Ranking minibinder designs against an Rha family transcriptional regulator

The target is an Rha family transcriptional regulator from Comamonadaceae.

Target sequence: MRFTDWLDAEPGRNKAVAEHFGLTPSAITHWRRAVPRSRMHELHALTQGAVDFAGMLPRSRGPAAPADPDPGVD

Starting binder sequence: SMQKQAEAIADVAEGFINDFARAIKKRGSRKDIESRRDDAKTALEVLQDLLKMNPKASKKLIMRFYSLLARFKVLEKKAKELANQ

This is the structural model for those sequences.
């Protein structure tokens, strides 16, 4: 799953991640957009693999019609 | 699986390379072009790391990585040329 979705799945996850890395919750909020490459393996282990490496990269803006969450609904 | 994760990263990297190409084509700001370059580079580096960790990575996936890398290098050269104009 994406890191931002994993953070939103349960309250307090932002704070817990911040405490683990010795960072502020604000720093972890920036990670919602992109996890620093140097932290990706540790974060993957911290989430026990729930957040995969693709879920730590920024979202591609893609072509004019990016993949909708529900592409079959239109 | 490690193969599926690497395939997902290749898809992400391709998307960033497409964004990078688009930023260059529309003559976006220097900041926009550099941000798209950096995103594409990071995704390619993560893909390379995953391929190194998986000795059973498919030949097709390895060839895809080098194709994406070659395309990125062409775009990187074009971005440098634009910055020098």
């Amino acid at each position: 799953m994406r890191f931002t979705d994993w953070l939103d799945a349960e309250p307090g996850r932002n704070k817990a991640v911040a405490e683990h890395f010795g960072l502020t919750p604000s720093a972890i909020t920036h990670w919602r957009r992109a996890v620093p490459r140097s932290r990706m393996h540790e974060l993957h282990a911290l989430t026990q693999g729930a957040v995969d490496f693709a879920g730590m990269l920024p979202r591609s803006r893609g072509p004019a019609a990016p993949a909708d969450p529900d592409p079959g609904v239109d | 699986s490690m193969q599926k994760q690497a395939e997902a990263i290749a898809d992400v990297a391709e998307g960033f390379i497409n964004d990078f190409a688009r930023a260059i084509k529309k003559r976006g700001s220097r900041k926009d072009i550099e941000s798209r370059r950096d995103d594409a580079k990071t995704a390619l580096e993560v893909l390379q790391d995953l391929l190194k960790m998986n000795p059973k990575a498919s030949k097709k996936l390895i060839m895809r990585f080098y194709s994406l890398l070659a395309r990125f290098k062409v775009l990187e050269k074009k971005a440098k040329e634009l910055a020098n104009q």

All structures and outcomes here are computed predictions, untested by experiment.

1. The first design changes binder Gly15 to Asp, in helix 1, and is predicted to bind about as strongly as the start. Both glycine and aspartate only graze target Ser60, so the new charge seems to have little to work with. The starting design stays.

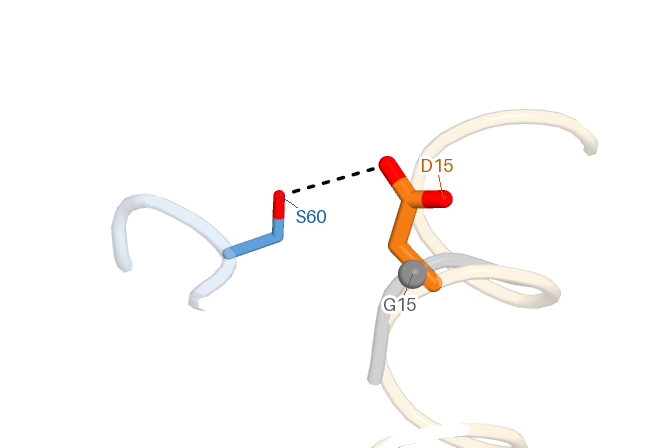
Gly15 to Asp beside target Ser60, with the old residue in gray, the new one in orange and the target in blue. Only one of the repeated predictions is pictured each time, with dashes for its possible hydrogen bonds; the text counts only contacts that most of the models share.

2. With Val12 to Leu in the binder's first helix, computed affinity is on par with the start. Valine rests against target Leu57, whereas the longer leucine meets Ala54. Elsewhere, binder Asp32 gains a salt bridge to target Arg61. Trading one nonpolar contact for another brings no clear benefit, and Val12 stays.

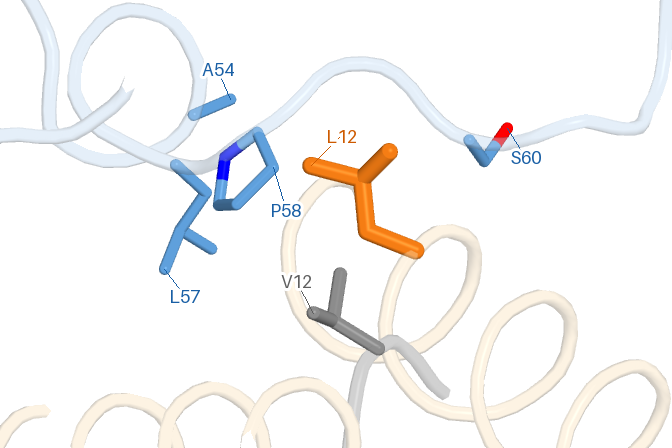
Val12 to Leu, with target Ala54, Leu57, Pro58 and Ser60.

3. Next comes Gly28 to Ala, in a binder loop, and predicted binding rises. Neither residue keeps a steady contact with the target, so the contacts do not explain the gain. Alanine may make the loop less flexible, though that is conjecture. Ala28 is carried forward.

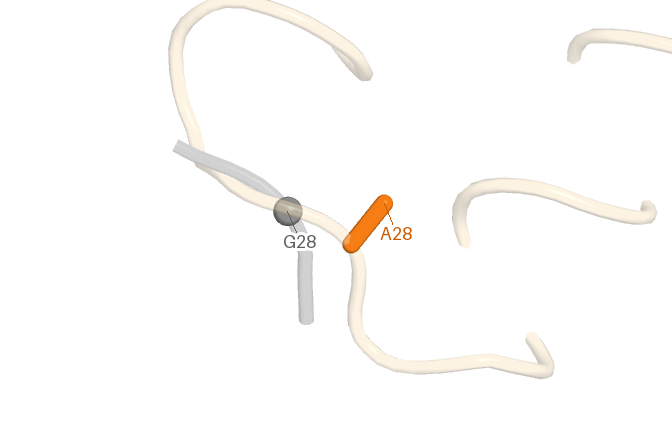
Gly28 to Ala, with no target residue near enough to show.

4. For Phe16 to Asp in binder helix 1, modelled binding deteriorates relative to the best design so far. The phenylalanine ring lies against Pro58, Arg59 and Ser60 in a target loop, while the aspartate design has no reliable bound structure. A short, charged side chain is probably a poor substitute for that nonpolar surface. The replacement is dropped.

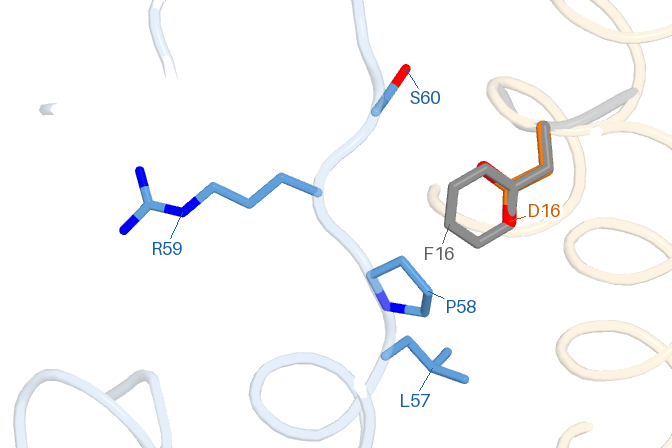
Phe16 to Asp laid onto the earlier pose, with target Leu57, Pro58, Arg59 and Ser60.

5. Leu50 to Arg, in binder helix 2, makes for a far worse predicted binder. Leucine sits against Phe53 on a target helix, and with arginine the binder cannot be placed with confidence. The likely cause is a long, charged side chain intruding on a hydrophobic contact. Leu50 stays.

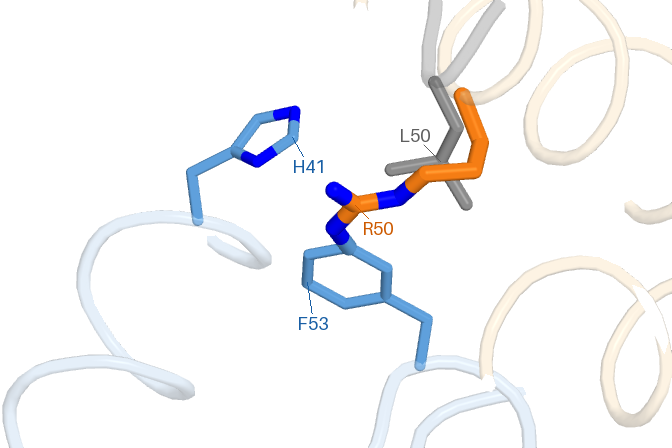
Leu50 to Arg, with target His41 and Phe53.

6. The design with Asp39 to Lys, also in helix 2, is expected to bind less strongly than the best design so far. Aspartate lies against target Pro58, but the lysine design yields no trustworthy arrangement. Reversing the charge plausibly suits this arginine-rich surface poorly, and Asp39 is retained.

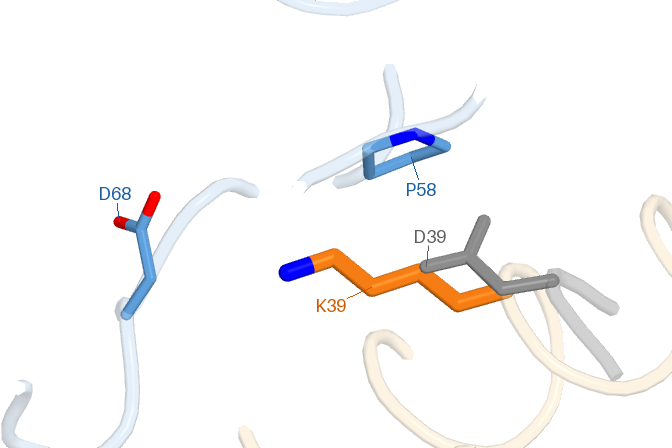
Asp39 to Lys, with target Pro58 and Asp68.

7. With binder Phe16 to Leu, computed affinity improves greatly. Leucine keeps the contacts with target Pro58 and Ser60 and gives up Arg59. Binder Ile9 and Ala43 gain packing against target Leu57, as does binder Asp19 against Ser60, though binder Gln5 loses a hydrogen bond to target His44. A smaller nonpolar side chain may let both helices settle closer. Leu16 is kept.

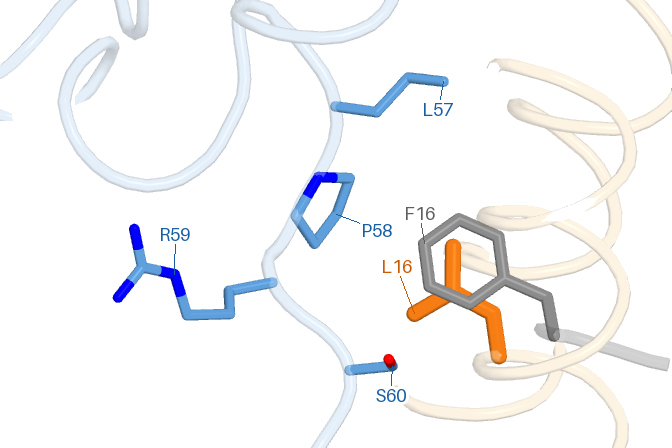
Phe16 to Leu, with target Leu57, Pro58, Arg59 and Ser60.

8. This design combines Ala8 to Leu, Leu16 to Ser, Asp39 to Leu and Glu45 to Arg, and predicted binding drops. The binder sits differently: its Leu8 meets target Pro58, its Leu39 meets Met40, His41 and Phe53, and its Ser16 only brushes Arg37. Binder Arg45 has no steady partner. Salt bridges from Asp39 to target Arg33 and from Glu45 to target Arg37 are gone, which may outweigh the new packing. No single replacement can be blamed, and none is kept.

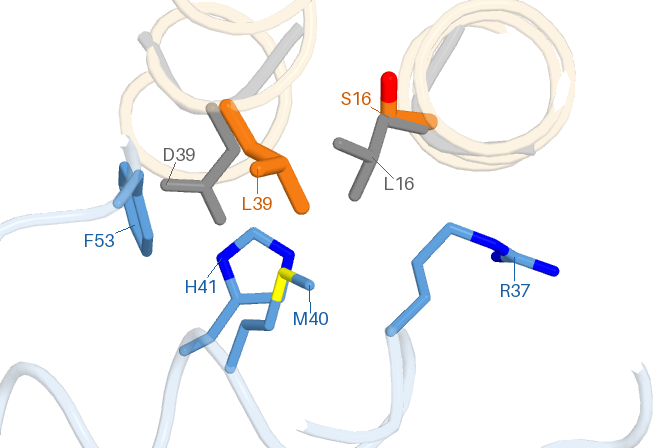
Asp39 to Leu and Leu16 to Ser, with the old binder laid onto the new pose beside target Arg37, Met40, His41 and Phe53.

9. For binder Gly15 to Ala, modelled binding is essentially unchanged. The added methyl group leaves only the same faint contact with target Ser60, much as aspartate did. The best design so far keeps its glycine.

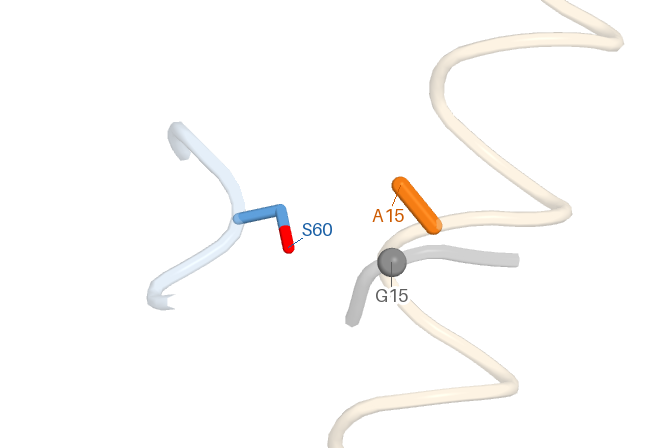
Gly15 to Ala, with target Ser60.

10. Leu16 to Gln makes for a worse predicted binder. Glutamine forms a hydrogen bond to the backbone of target Pro58, but leucine's packing against Pro58 and Ser60 disappears, and binder Ala43 loses contact with target Leu57. The polar bond apparently does not repay the lost packing, so Leu16 stays.

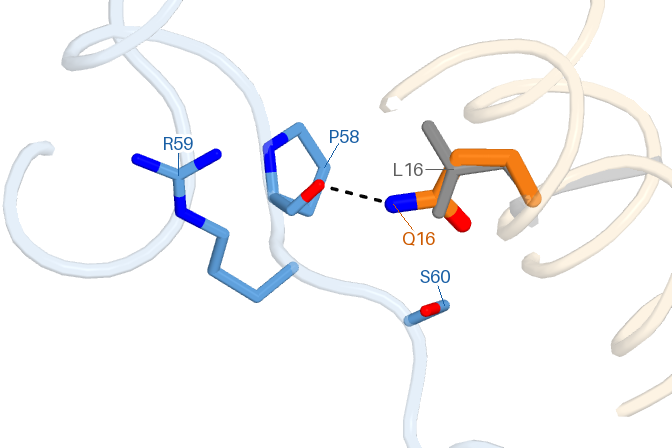
Leu16 to Gln, with target Pro58, Arg59 and Ser60.

11. The design with Asp49 to Asn, in helix 2, is predicted to bind about as strongly as the best design so far. A salt bridge to target Arg37 gives way to light contact with Arg37 and His41, and binder Ile9 loses its packing against target Leu57. The bridge looks dispensable, perhaps because binder Glu45 also pairs with Arg37. Asp49 remains.

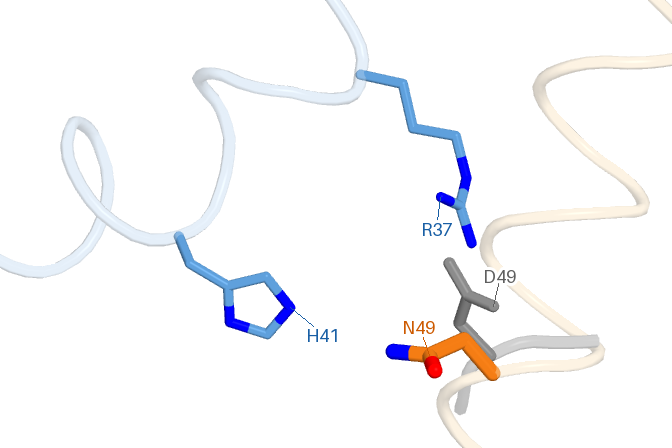
Asp49 to Asn, with target Arg37 and His41.

12. With binder Leu16 to Lys, computed affinity declines sharply. Leucine fits against target Pro58 and Ser60, whereas no dependable complex emerges with lysine. Since aspartate also fared poorly here, the position seems to disfavor charge of either sign, perhaps because burying it is costly. Leucine is retained.

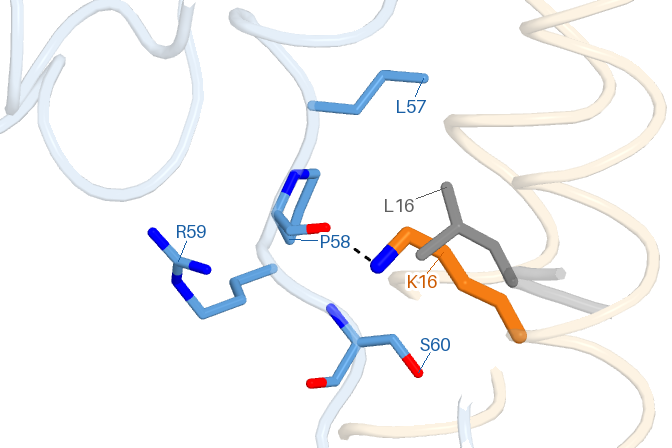
Leu16 to Lys, with target Leu57, Pro58, Arg59 and Ser60.

13. Gly15 to Ile, Leu16 to Met, Arg22 to Phe and Glu45 to Thr come together, and predicted binding drops steeply. The binder shifts. Its Ile15 still only grazes target Ser60, and its Met16 holds Pro58 but not Ser60. In helix 1, Phe22 rests on target Pro63 in place of arginine's hydrogen bond to the Gly62 backbone, while Thr45 in helix 2 touches target Arg37 without a salt bridge. Binder Ser35 and Arg36 gain contacts with the target loop, but binder Asp19 loses its hold on Ser60 and the Arg61 backbone. The lost polar pairings may matter, though the effects cannot be separated. The set is dropped.

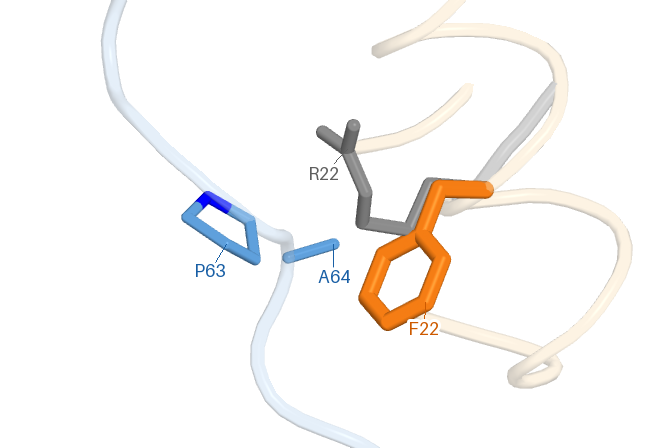
Arg22 to Phe, with the old binder laid onto the new pose beside target Pro63 and Ala64.

14. Asp19 to Lys, Arg22 to Trp, Arg36 to Leu and Val46 to Lys make for a far worse predicted binder, with no reliable placement on the target. Beforehand, binder Asp19 and Arg22 hydrogen-bond to the target backbone at Arg61 and Gly62, and binder Val46 rests on Met40. Replacing binder Arg36 removes a like charge near target Arg33, but the lysines may put positive charge beside an arginine and a nonpolar patch. The individual effects are unresolved, and none of the replacements is kept.

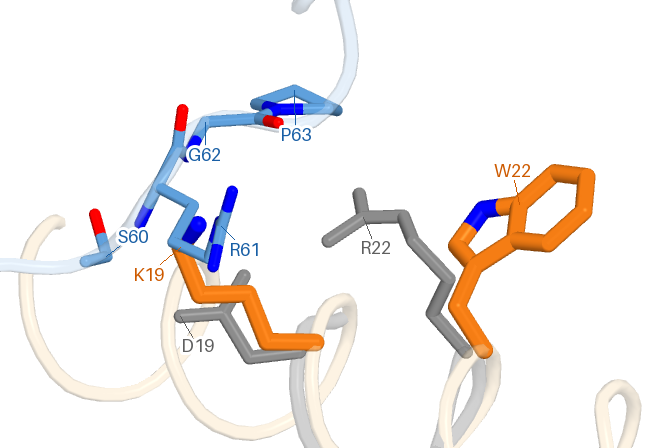
Asp19 to Lys and Arg22 to Trp laid onto the earlier pose, with target Ser60, Arg61, Gly62 and Pro63.

15. The design with Ile9 to Val, in helix 1, is expected to bind far more strongly than the best design so far. Valine is one carbon smaller yet touches the same target residues, Phe53, Ala54 and Leu57. Binder Val12 gains packing against target Ala54, and binder Val46 against Arg37, suggesting that less bulk allows a snugger fit. Val9 is carried forward.

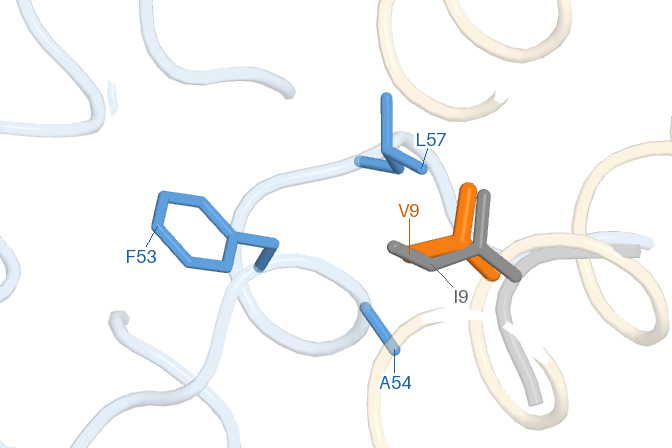
Ile9 to Val, with target Phe53, Ala54 and Leu57.

16. With Ala8 to Ser, Gly15 to Lys, Asn18 to Glu and Leu47 to Phe in the binder, computed affinity is on par with the best design so far. Lys15 now lies against target Ser60, binder Asp19 gains a hydrogen bond to the Gly62 backbone, and binder Arg22 settles against Gly62 and Pro63. Position 8 still only skims target Ala54, and positions 18 and 47 have no steady target contact before or after. The extra contacts bring no net gain, and the set is left behind.

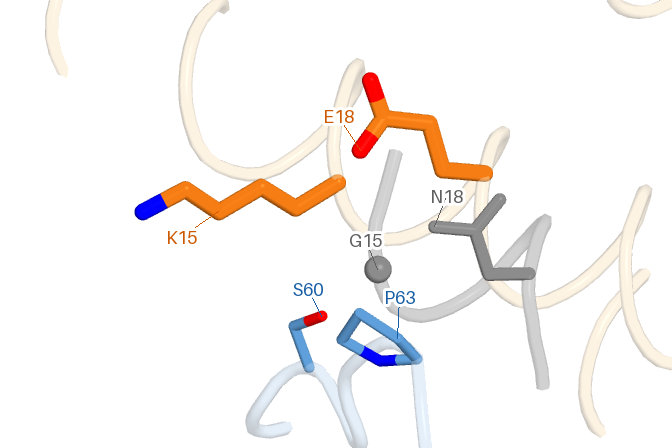
Gly15 to Lys and Asn18 to Glu, with target Ser60 and Pro63.

17. This design combines Gly15 to Lys, Asn18 to Glu, Arg22 to Ser and Thr42 to Leu, and predicted binding rises. In binder helix 2, Thr42 only brushes target Arg37 and Leu57, whereas leucine packs against both and Met40. Binder Lys15 meets Ser60, Glu18 has no steady partner, and Ser22 trades arginine's faint loop contacts for a hydrogen bond to the target's Ala64 backbone. Binder Asp19 and Lys26 gain loop contacts and Arg36 no longer crowds target Arg33, although Leu16 loses target Ser60 and Val46 loses target Arg37. Leu42 and Ser22 are plausible contributors, since the other replacements also appeared in the previous design, but neither is tested alone. All four are kept.

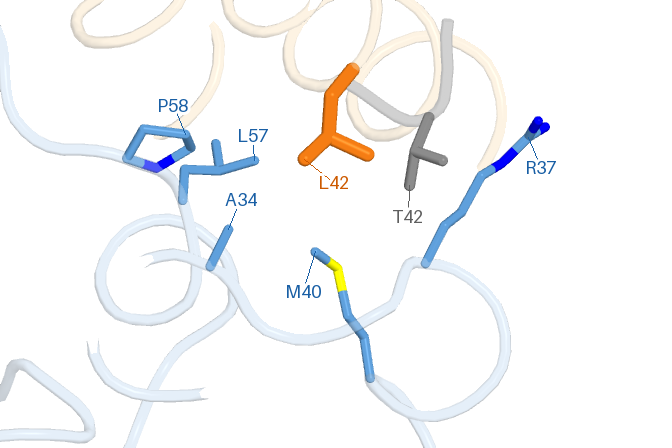
Thr42 to Leu, with target Ala34, Arg37, Met40, Leu57 and Pro58.

18. For binder Gln5 to Tyr, Asp39 to Trp, Glu45 to Asp and Leu50 to His, modelled binding deteriorates severely, leaving no convincing complex. Beforehand, Gln5 in helix 1 hydrogen-bonds to target His44 and the Phe53 backbone, Asp39 pairs with target Arg33 and Arg61, Glu45 pairs with target Arg37, and Leu50 rests on Phe53. Bulky rings, a shorter acid and a polar histidine could each disturb these contacts. None is kept.

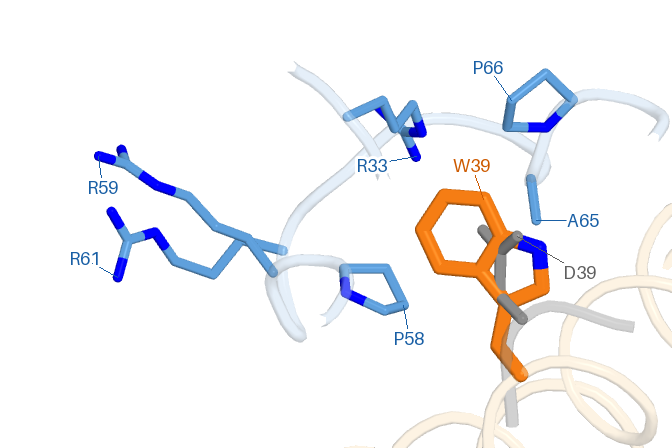
Asp39 to Trp, with target residues including Arg33, Pro58, Arg59 and Arg61.

The best design overall is design 17, predicted to bind far better than the start. It carries Ile9 to Val, Gly15 to Lys, Phe16 to Leu, Asn18 to Glu, Arg22 to Ser, Gly28 to Ala and Thr42 to Leu.

Final binder sequence: SMQKQAEAVADVAEKLIEDFASAIKKRASRKDIESRRDDAKLALEVLQDLLKMNPKASKKLIMRFYSLLARFKVLEKKAKELANQ

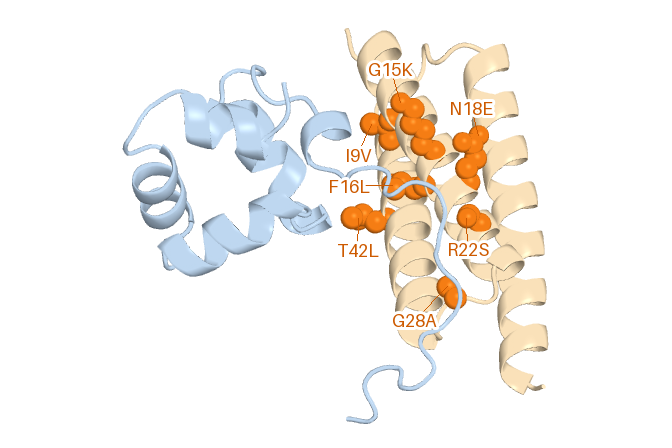
The final complex, with the target in pale blue, the binder in pale orange and side chains that differ from the start as orange spheres.

The predictions favor modestly sized nonpolar side chains over the target's Met40, Phe53, Ala54 and Leu57, supplied by binder Val9, Val12, Leu42, Ala43, Val46 and Leu50. The largest gains come from trimming bulk, with valine at position 9 and leucine at 16, although Leu16 is not among the final design's main contacts. Away from the interface, alanine is preferred to glycine at 28.

Around that core, the favored design pairs acids with the target's arginines: Asp39 with Arg33 and Arg61, and Glu45 with Arg37. Binder Gln5 hydrogen-bonds to the target's helices, while Asp19 and Ser22 hold its loop. Position 15 tolerates several side chains, and position 49 can do without its charge. The predictions argue against charged or polar residues at 16, lysine at 39 and arginine at 50, and against combinations that give up several polar pairings at once.